User: The target is a cyclase from the PVC group.

Target sequence: MPHLLVHHKVKDFPTWKAGYDDHKHARDAAGLKELHLLQGAEDPNDVVLLFAAEDLGKMREFLGSDDLKDTMARLGVVPPPLLVELA

Starting nanobody, numbered sequentially along the chain: QVQLQESGGGLVQAGGSLKLSCTASGLKFDNYNTGWFRQIARKKREFVASISWFDDSTNYLDSVKGRFIISRDDAKNTLYLQMNSLKPEDTAVYYCAAQPPWGPPFSPETALYWGQGTQVTVSS

Computed backbone of the complex, before any changes:
Amino acid sequence: MPHLLVHHKVKDFPTWKAGYDDHKHARDAAGLKELHLLQGAEDPNDVVLLFAAEDLGKMREFLGSDDLKDTMARLGVVPPPLLVELA
Amino acid sequence: QVQLQESGGGLVQAGGSLKLSCTASGLKFDNYNTGWFRQIARKKREFVASISWFDDSTNYLDSVKGRFIISRDDAKNTLYLQMNSLKPEDTAVYYCAAQPPWGPPFSPETALYWGQGTQVTVSS
Repeated sequence: MPHLLVHHKVKDFPTWKAGYDDHKHARDAAGLKELHLLQGAEDPNDVVLLFAAEDLGKMREFLGSDDLKDTMARLGVVPPPLLVELA
Repeated sequence: QVQLQESGGGLVQAGGSLKLSCTASGLKFDNYNTGWFRQIARKKREFVASISWFDDSTNYLDSVKGRFIISRDDAKNTLYLQMNSLKPEDTAVYYCAAQPPWGPPFSPETALYWGQGTQVTVSS
């Protein structure tokens, strides 16, 4: 099963987390299932996510979408976000 | 299917200018890492300039900085390279390239999508 690793800093974790939760419907449509959401031990604004990806095509379409890019920017993701497709 | 097509190459005298264009289908440039690479005869492709998928920040090869300007027109889904103060050492085949944000680093060895290339020849 493919996986997606996401790593980025955010300006304010509570603000980001609220918007991340509101965006779940888009991840569901992309076939992404959250396995882990972790914060840095020394920086709670350092965020690491691991997803199971049920459909690589849907995942890739979502990752290259305006929706995700605009949502990350609006929610205070500090550039650059790291997105890594895993086997 | 993703297709990238370059245009605007040609022969120009040293000190002159050219503007390269690259149109894309099957992806939106503003959601990808995009840029230009070049291949001088019998050498590896080298990075020239890029625009970041996320924040549109730009990066340039040191030897072209201040002379080349990368830009993008999102309405036309077109990437540009304005090449000023051209030198004979800029003679190369120029390639447009795009890398998905989930892909490996945007480099000549790992970029996923490539155009066919356009020849730029700068005479002394």

Expert: All structures and binding outcomes here are computed predictions, not measurements.

User: The first mutant changes the binder's aspartate 30 to serine and threonine 110 to serine. Asp30, in CDR1, makes a backbone hydrogen bond to target Lys69 and lies near the like-charged target Asp66. Thr110, in CDR3, has no lasting contact. What happens?

Expert: It is predicted to bind worse, so the starting design remains the baseline. Ser30 keeps the backbone bond and Ser110 stays out of contact. Binder Trp53 gains a backbone bond to target Lys69, while binder Phe54 loses target Ala73. These contacts don't clearly explain the decline.

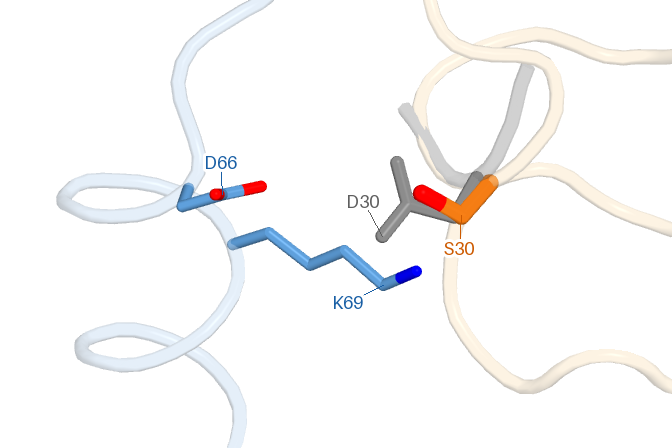
Aspartate 30 to serine beside target Asp66 and Lys69, with the old side chain gray, the new one orange and target residues blue. Throughout, dashed lines are the polar contacts of just the one model drawn; some don't hold up in repeat predictions, and the text doesn't count them.

User: What about lysine 28 to threonine with tryptophan 102 to glutamate? Lys28, in CDR1, grazes target Asp66, and Trp102, in CDR3, rests against target Arg60, Leu63 and Glu85.

Expert: This is expected to be a much weaker binder, and no reliable pose emerges. Glutamate plausibly gives up a broad nonpolar surface and brings negative charge near target Glu85, though either swap may contribute.

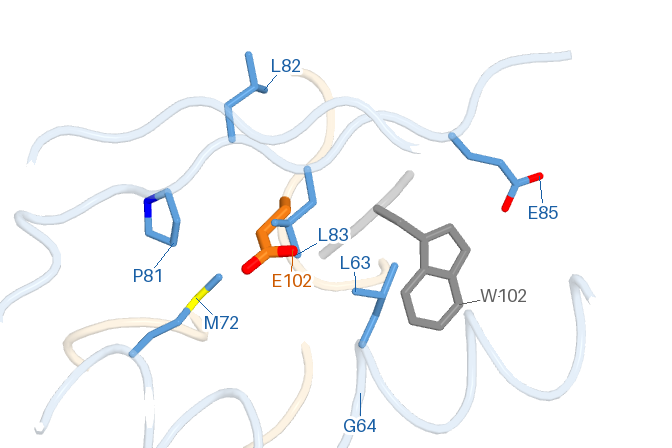
Tryptophan 102 to glutamate, overlaid on the baseline pose near target Leu63, Leu83 and Glu85.

User: And aspartate 30 to serine with phenylalanine 54 to leucine? Phe54, in CDR2, nestles among target Met72, Ala73, Val77, Pro79 and Pro81.

Expert: The pair is predicted to be strongly deleterious, leaving the binder's placement uncertain. Leucine is hydrophobic too, but may not cover this patch as a flat ring does.

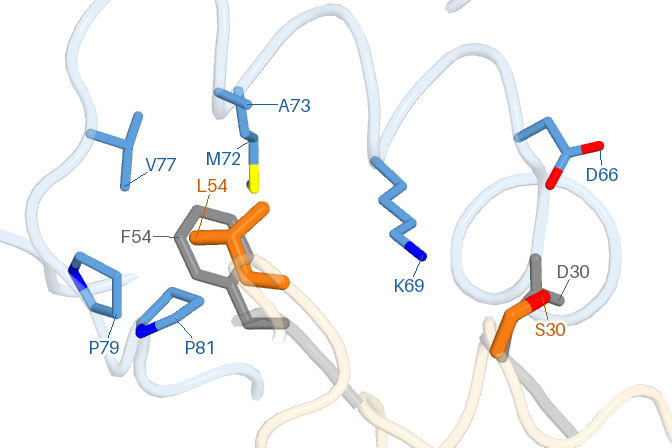
Phenylalanine 54 to leucine and aspartate 30 to serine, with target Lys69, Met72 and Pro81.

User: At the same positions, how do aspartate 30 to leucine and phenylalanine 54 to glycine fare?

Expert: That mutant is predicted to bind far worse, without a dependable pose. Glycine removes the side chain and can loosen the loop, probably leaving the nonpolar patch uncovered.

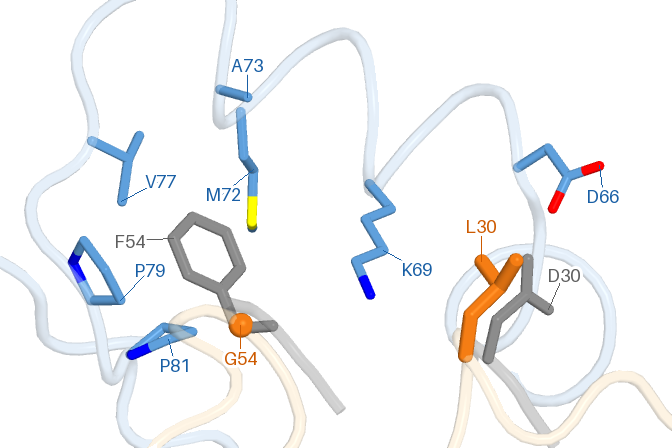
Phenylalanine 54 to glycine and aspartate 30 to leucine, with target Lys69, Met72 and Pro81.

User: Next is phenylalanine 54 to tyrosine with aspartate 55 to glutamine. Asp55, also in CDR2, leans on target Pro79.

Expert: It is predicted to bind better and becomes the baseline. Tyr54 keeps the ring's contacts and adds hydrogen bonds to the backbone of target Met72, Ala73 and Val77. Gln55 only skims the surface, and binder Trp53 gains target Met72. A ring with a polar tip seems to suit a nonpolar patch edged by exposed backbone, but the credit belongs to the pair.

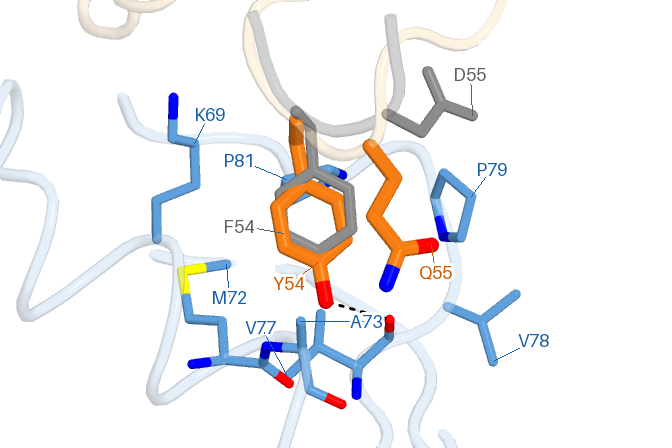
Phenylalanine 54 to tyrosine and aspartate 55 to glutamine, with target Met72, Ala73, Val77 and Pro79.

User: From there, what do aspartate 30 to phenylalanine and proline 101 to valine do? Pro101, in CDR3, brushes target Leu63, Gly64 and Leu83.

Expert: A weaker binder is expected. Val101 settles against both leucines, Phe30 keeps the backbone bond to target Lys69, and binder Trp102 picks up target Glu85. The contacts offer no clear cause, though a large hydrophobe near the charged target Asp66 and Lys69 may be costly.

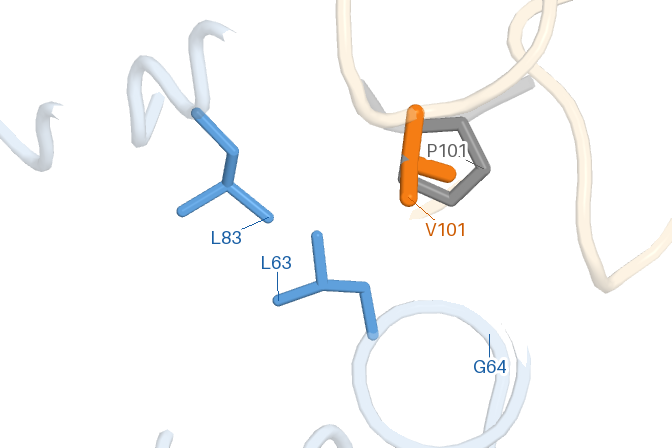
Proline 101 to valine, with target Leu63, Gly64 and Leu83.

User: Consider tyrosine 54 to tryptophan with tryptophan 102 to tyrosine. Tyr54 bonds to the target backbone, and Trp102 now contacts target Arg60 and Leu63.

Expert: Binding is predicted to be far worse, and the complex has no convincing arrangement. Both positions remain aromatic, which suggests that size and shape matter at one or both.

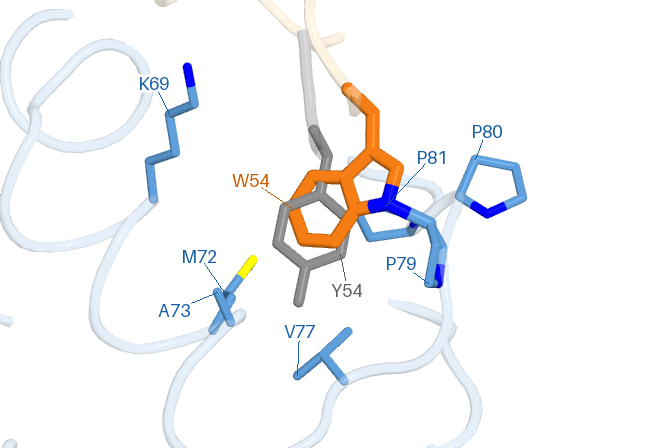
Tyrosine 54 to tryptophan, with target Met72, Ala73, Val77 and Pro81.

User: How about asparagine 31 to aspartate with glutamine 55 to methionine? Asn31, in CDR1, hydrogen-bonds to target Lys69 and the backbone of target Gly64. Gln55 lightly meets target Ala73, Val77 and Pro79.

Expert: These swaps are predicted to be deleterious. Asp31 forms a salt bridge with target Lys69, but loses the Gly64 bond and sits near target Asp66. Met55 lies against target Pro79. Charge repulsion and the lost bond may outweigh the gains.

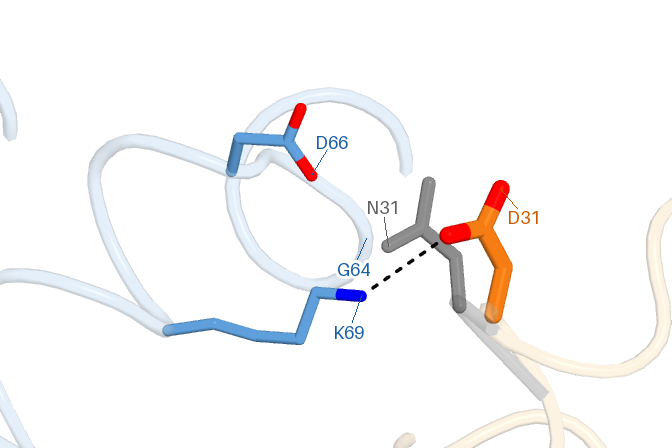
Asparagine 31 to aspartate, with target Gly64, Asp66 and Lys69.

User: What if aspartate 30 to serine accompanies tyrosine 54 to phenylalanine? Asp30 still neighbors target Asp66, and Tyr54 has its backbone bonds.

Expert: The combination is predicted to be neutral, so the baseline stays. Ser30 keeps the bond to target Lys69, and Phe54 retains the packing without the hydrogen bonds. The ring may therefore matter more than the hydroxyl, unless relieving the repulsion at position 30 masks a loss.

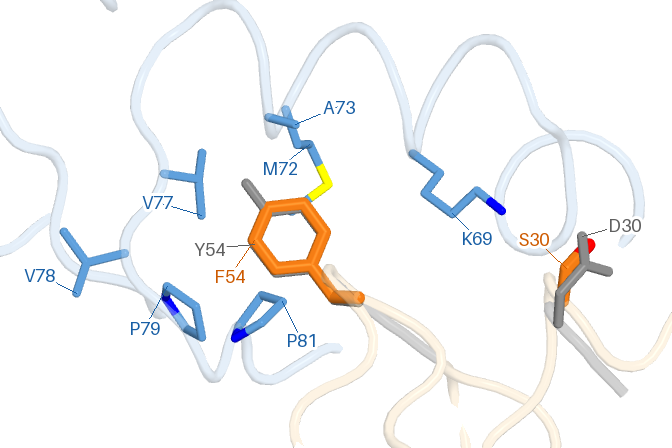
Tyrosine 54 to phenylalanine and aspartate 30 to serine, with target Lys69, Met72, Ala73 and Val77.

User: Take tryptophan 53 to leucine with glycine 103 to tyrosine. Trp53, in CDR2, spans target Lys69, Met72, Pro81 and Leu83, while Gly103, in CDR3, just reaches Leu83.

Expert: This mutant is expected to be a far weaker binder. The pose shifts, Leu53 holds no stable contact, and binder Tyr54 loses its bonds to target Met72 and Ala73. Tyr103 meets target Leu63 and Leu83 and hydrogen-bonds to target Glu85. Losing the indole may remove an anchor, or the new tyrosine may push the binder aside.

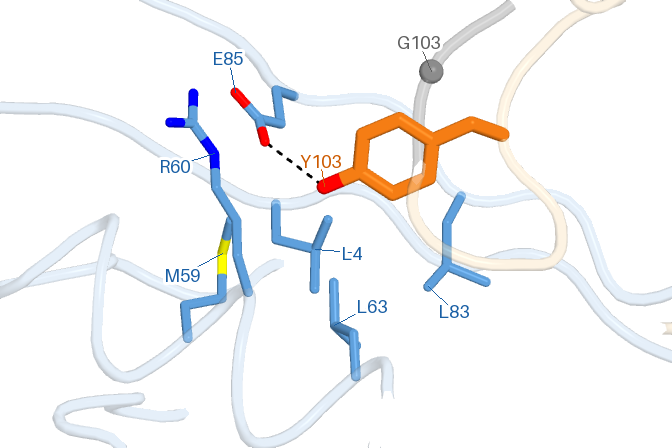
Glycine 103 to tyrosine, with target Leu63, Leu83 and Glu85.

User: And aspartate 30 to threonine, beside target Lys69, with tyrosine 54 to tryptophan, on the patch around target Met72?

Expert: It is predicted to bind much worse. Thr30 preserves the backbone bond. Trp54 reaches target Pro80 but loses target Val77 and tyrosine's hydrogen bonds, while binder Asn31 no longer bonds to target Lys69. The bulkier ring probably fits poorly.

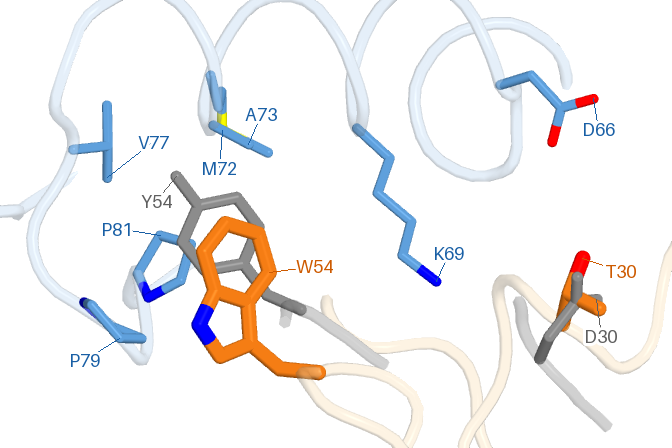
Tyrosine 54 to tryptophan and aspartate 30 to threonine, with target Lys69, Met72, Val77 and Pro79.

User: What comes of tryptophan 53 to arginine with proline 101 to valine? Both old residues meet target Leu83, the proline only faintly.

Expert: The prediction is strongly deleterious, with no trustworthy pose. Arginine would bring positive charge near target Lys69 and likely cannot replace the indole's broad packing.

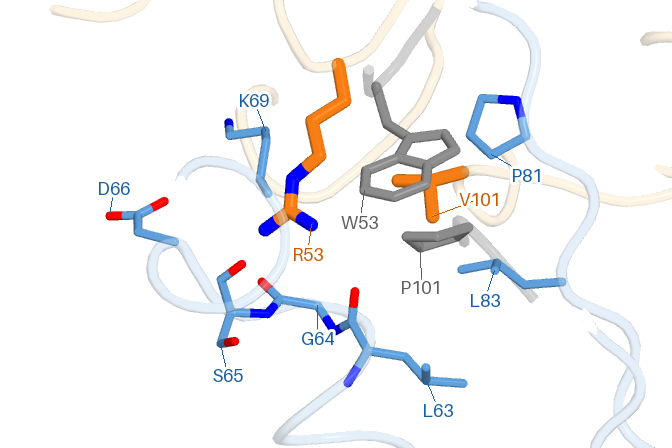
Tryptophan 53 to arginine and proline 101 to valine, overlaid on the baseline pose near target Leu63, Lys69 and Leu83.

User: How does tyrosine 54 to valine fare with tryptophan 102 to glutamate? Those rings cover the patches around target Met72 and Leu63, respectively.

Expert: A much weaker binder is expected, and its position is unresolved. Removing both rings probably strips away much of the hydrophobic contact.

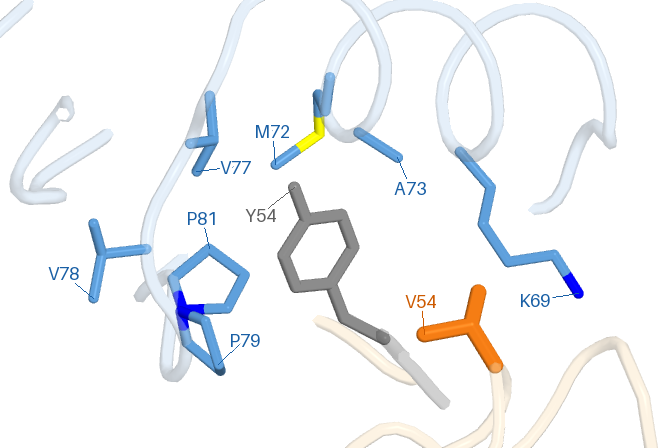
Tyrosine 54 to valine, overlaid on the baseline pose near target Met72, Val77 and Pro81.

User: Within CDR3, what about tryptophan 102 to threonine with glycine 103 to aspartate? Trp102 lies on target Arg60 and Leu63, and Gly103 grazes target Leu83.

Expert: The mutant is predicted to bind far worse and cannot be placed reliably. Threonine may be too small to stand in for tryptophan, and aspartate could be repelled by target Glu85.

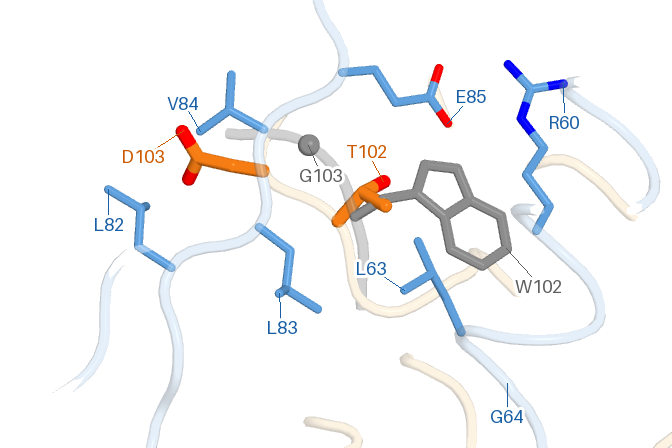
Tryptophan 102 to threonine and glycine 103 to aspartate, with target Arg60, Leu63, Leu83 and Glu85.

User: Then proline 101 to isoleucine with glycine 103 to lysine? Both old residues make only glancing contacts, around target Leu83.

Expert: Together they are predicted to be beneficial, and both join the baseline. Ile101 presses against target Leu63 and Leu83, while Lys103 remains peripheral. Binder Pro104 gains target Leu82 and Leu83, and binder Trp102 gains target Glu85, although binder Asn31 loses its bond to target Lys69. Closer hydrophobic packing along CDR3 is a likely reason. Still, valine reaches the same leucines in a mutant predicted to bind worse, so that contact alone guarantees nothing.

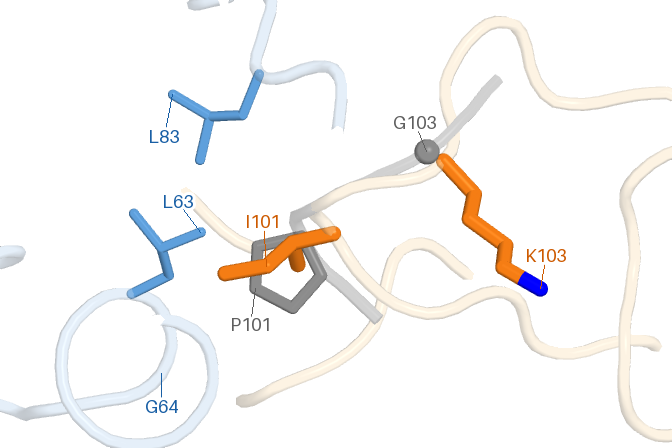
Proline 101 to isoleucine and glycine 103 to lysine, with target Leu63, Gly64 and Leu83.

User: What about aspartate 30 to serine with serine 57 to arginine? Asp30 has its backbone bond to target Lys69, and Ser57, in CDR2, skims target Pro79.

Expert: This is expected to be a far weaker binder, with no settled pose. Since Ser30 also appears in a neutral mutant, arginine's bulk or charge is the likelier cause, though that is uncertain.

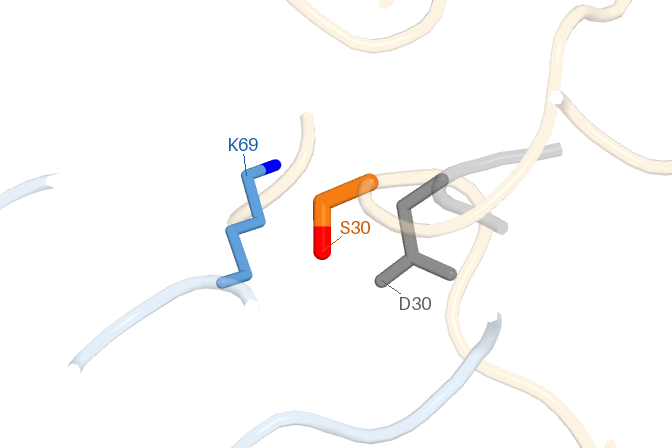
Aspartate 30 to serine, with target Lys69.

User: Which design is best overall?

Expert: It carries phenylalanine 54 to tyrosine, aspartate 55 to glutamine, proline 101 to isoleucine and glycine 103 to lysine. It is predicted to bind far better than the start, with moderate confidence in the modelled interface.

Its sequence: QVQLQESGGGLVQAGGSLKLSCTASGLKFDNYNTGWFRQIARKKREFVASISWYQDSTNYLDSVKGRFIISRDDAKNTLYLQMNSLKPEDTAVYYCAAQPIWKPPFSPETALYWGQGTQVTVSS

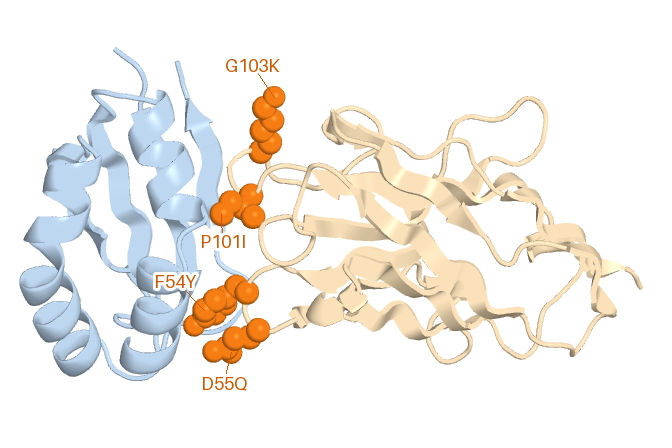
The whole final complex, with the target pale blue, the binder pale orange and side chains that differ from the start as orange spheres.

User: What does this target want from a binder?

Expert: The predictions favor three aromatic anchors on the binder. Trp53 covers target Lys69, Met72, Pro81 and Leu83. Tyrosine or phenylalanine at 54 fits target Met72, Ala73, Val77, Pro79 and Pro81. Trp102 lies across target Arg60, Leu63 and Glu85, pairing its backbone with that of Glu85. Around these, they favor nonpolar Ile101 and Pro104 against the target's leucines, and accommodate Gln55 and Lys103 at the edge.

Because the swaps come in pairs, rules for single positions are inferences. The predictions argue against replacing either tryptophan, using tryptophan or a nonaromatic residue at 54, adding negative charge near target Asp66 or Glu85, and perhaps placing arginine at 57.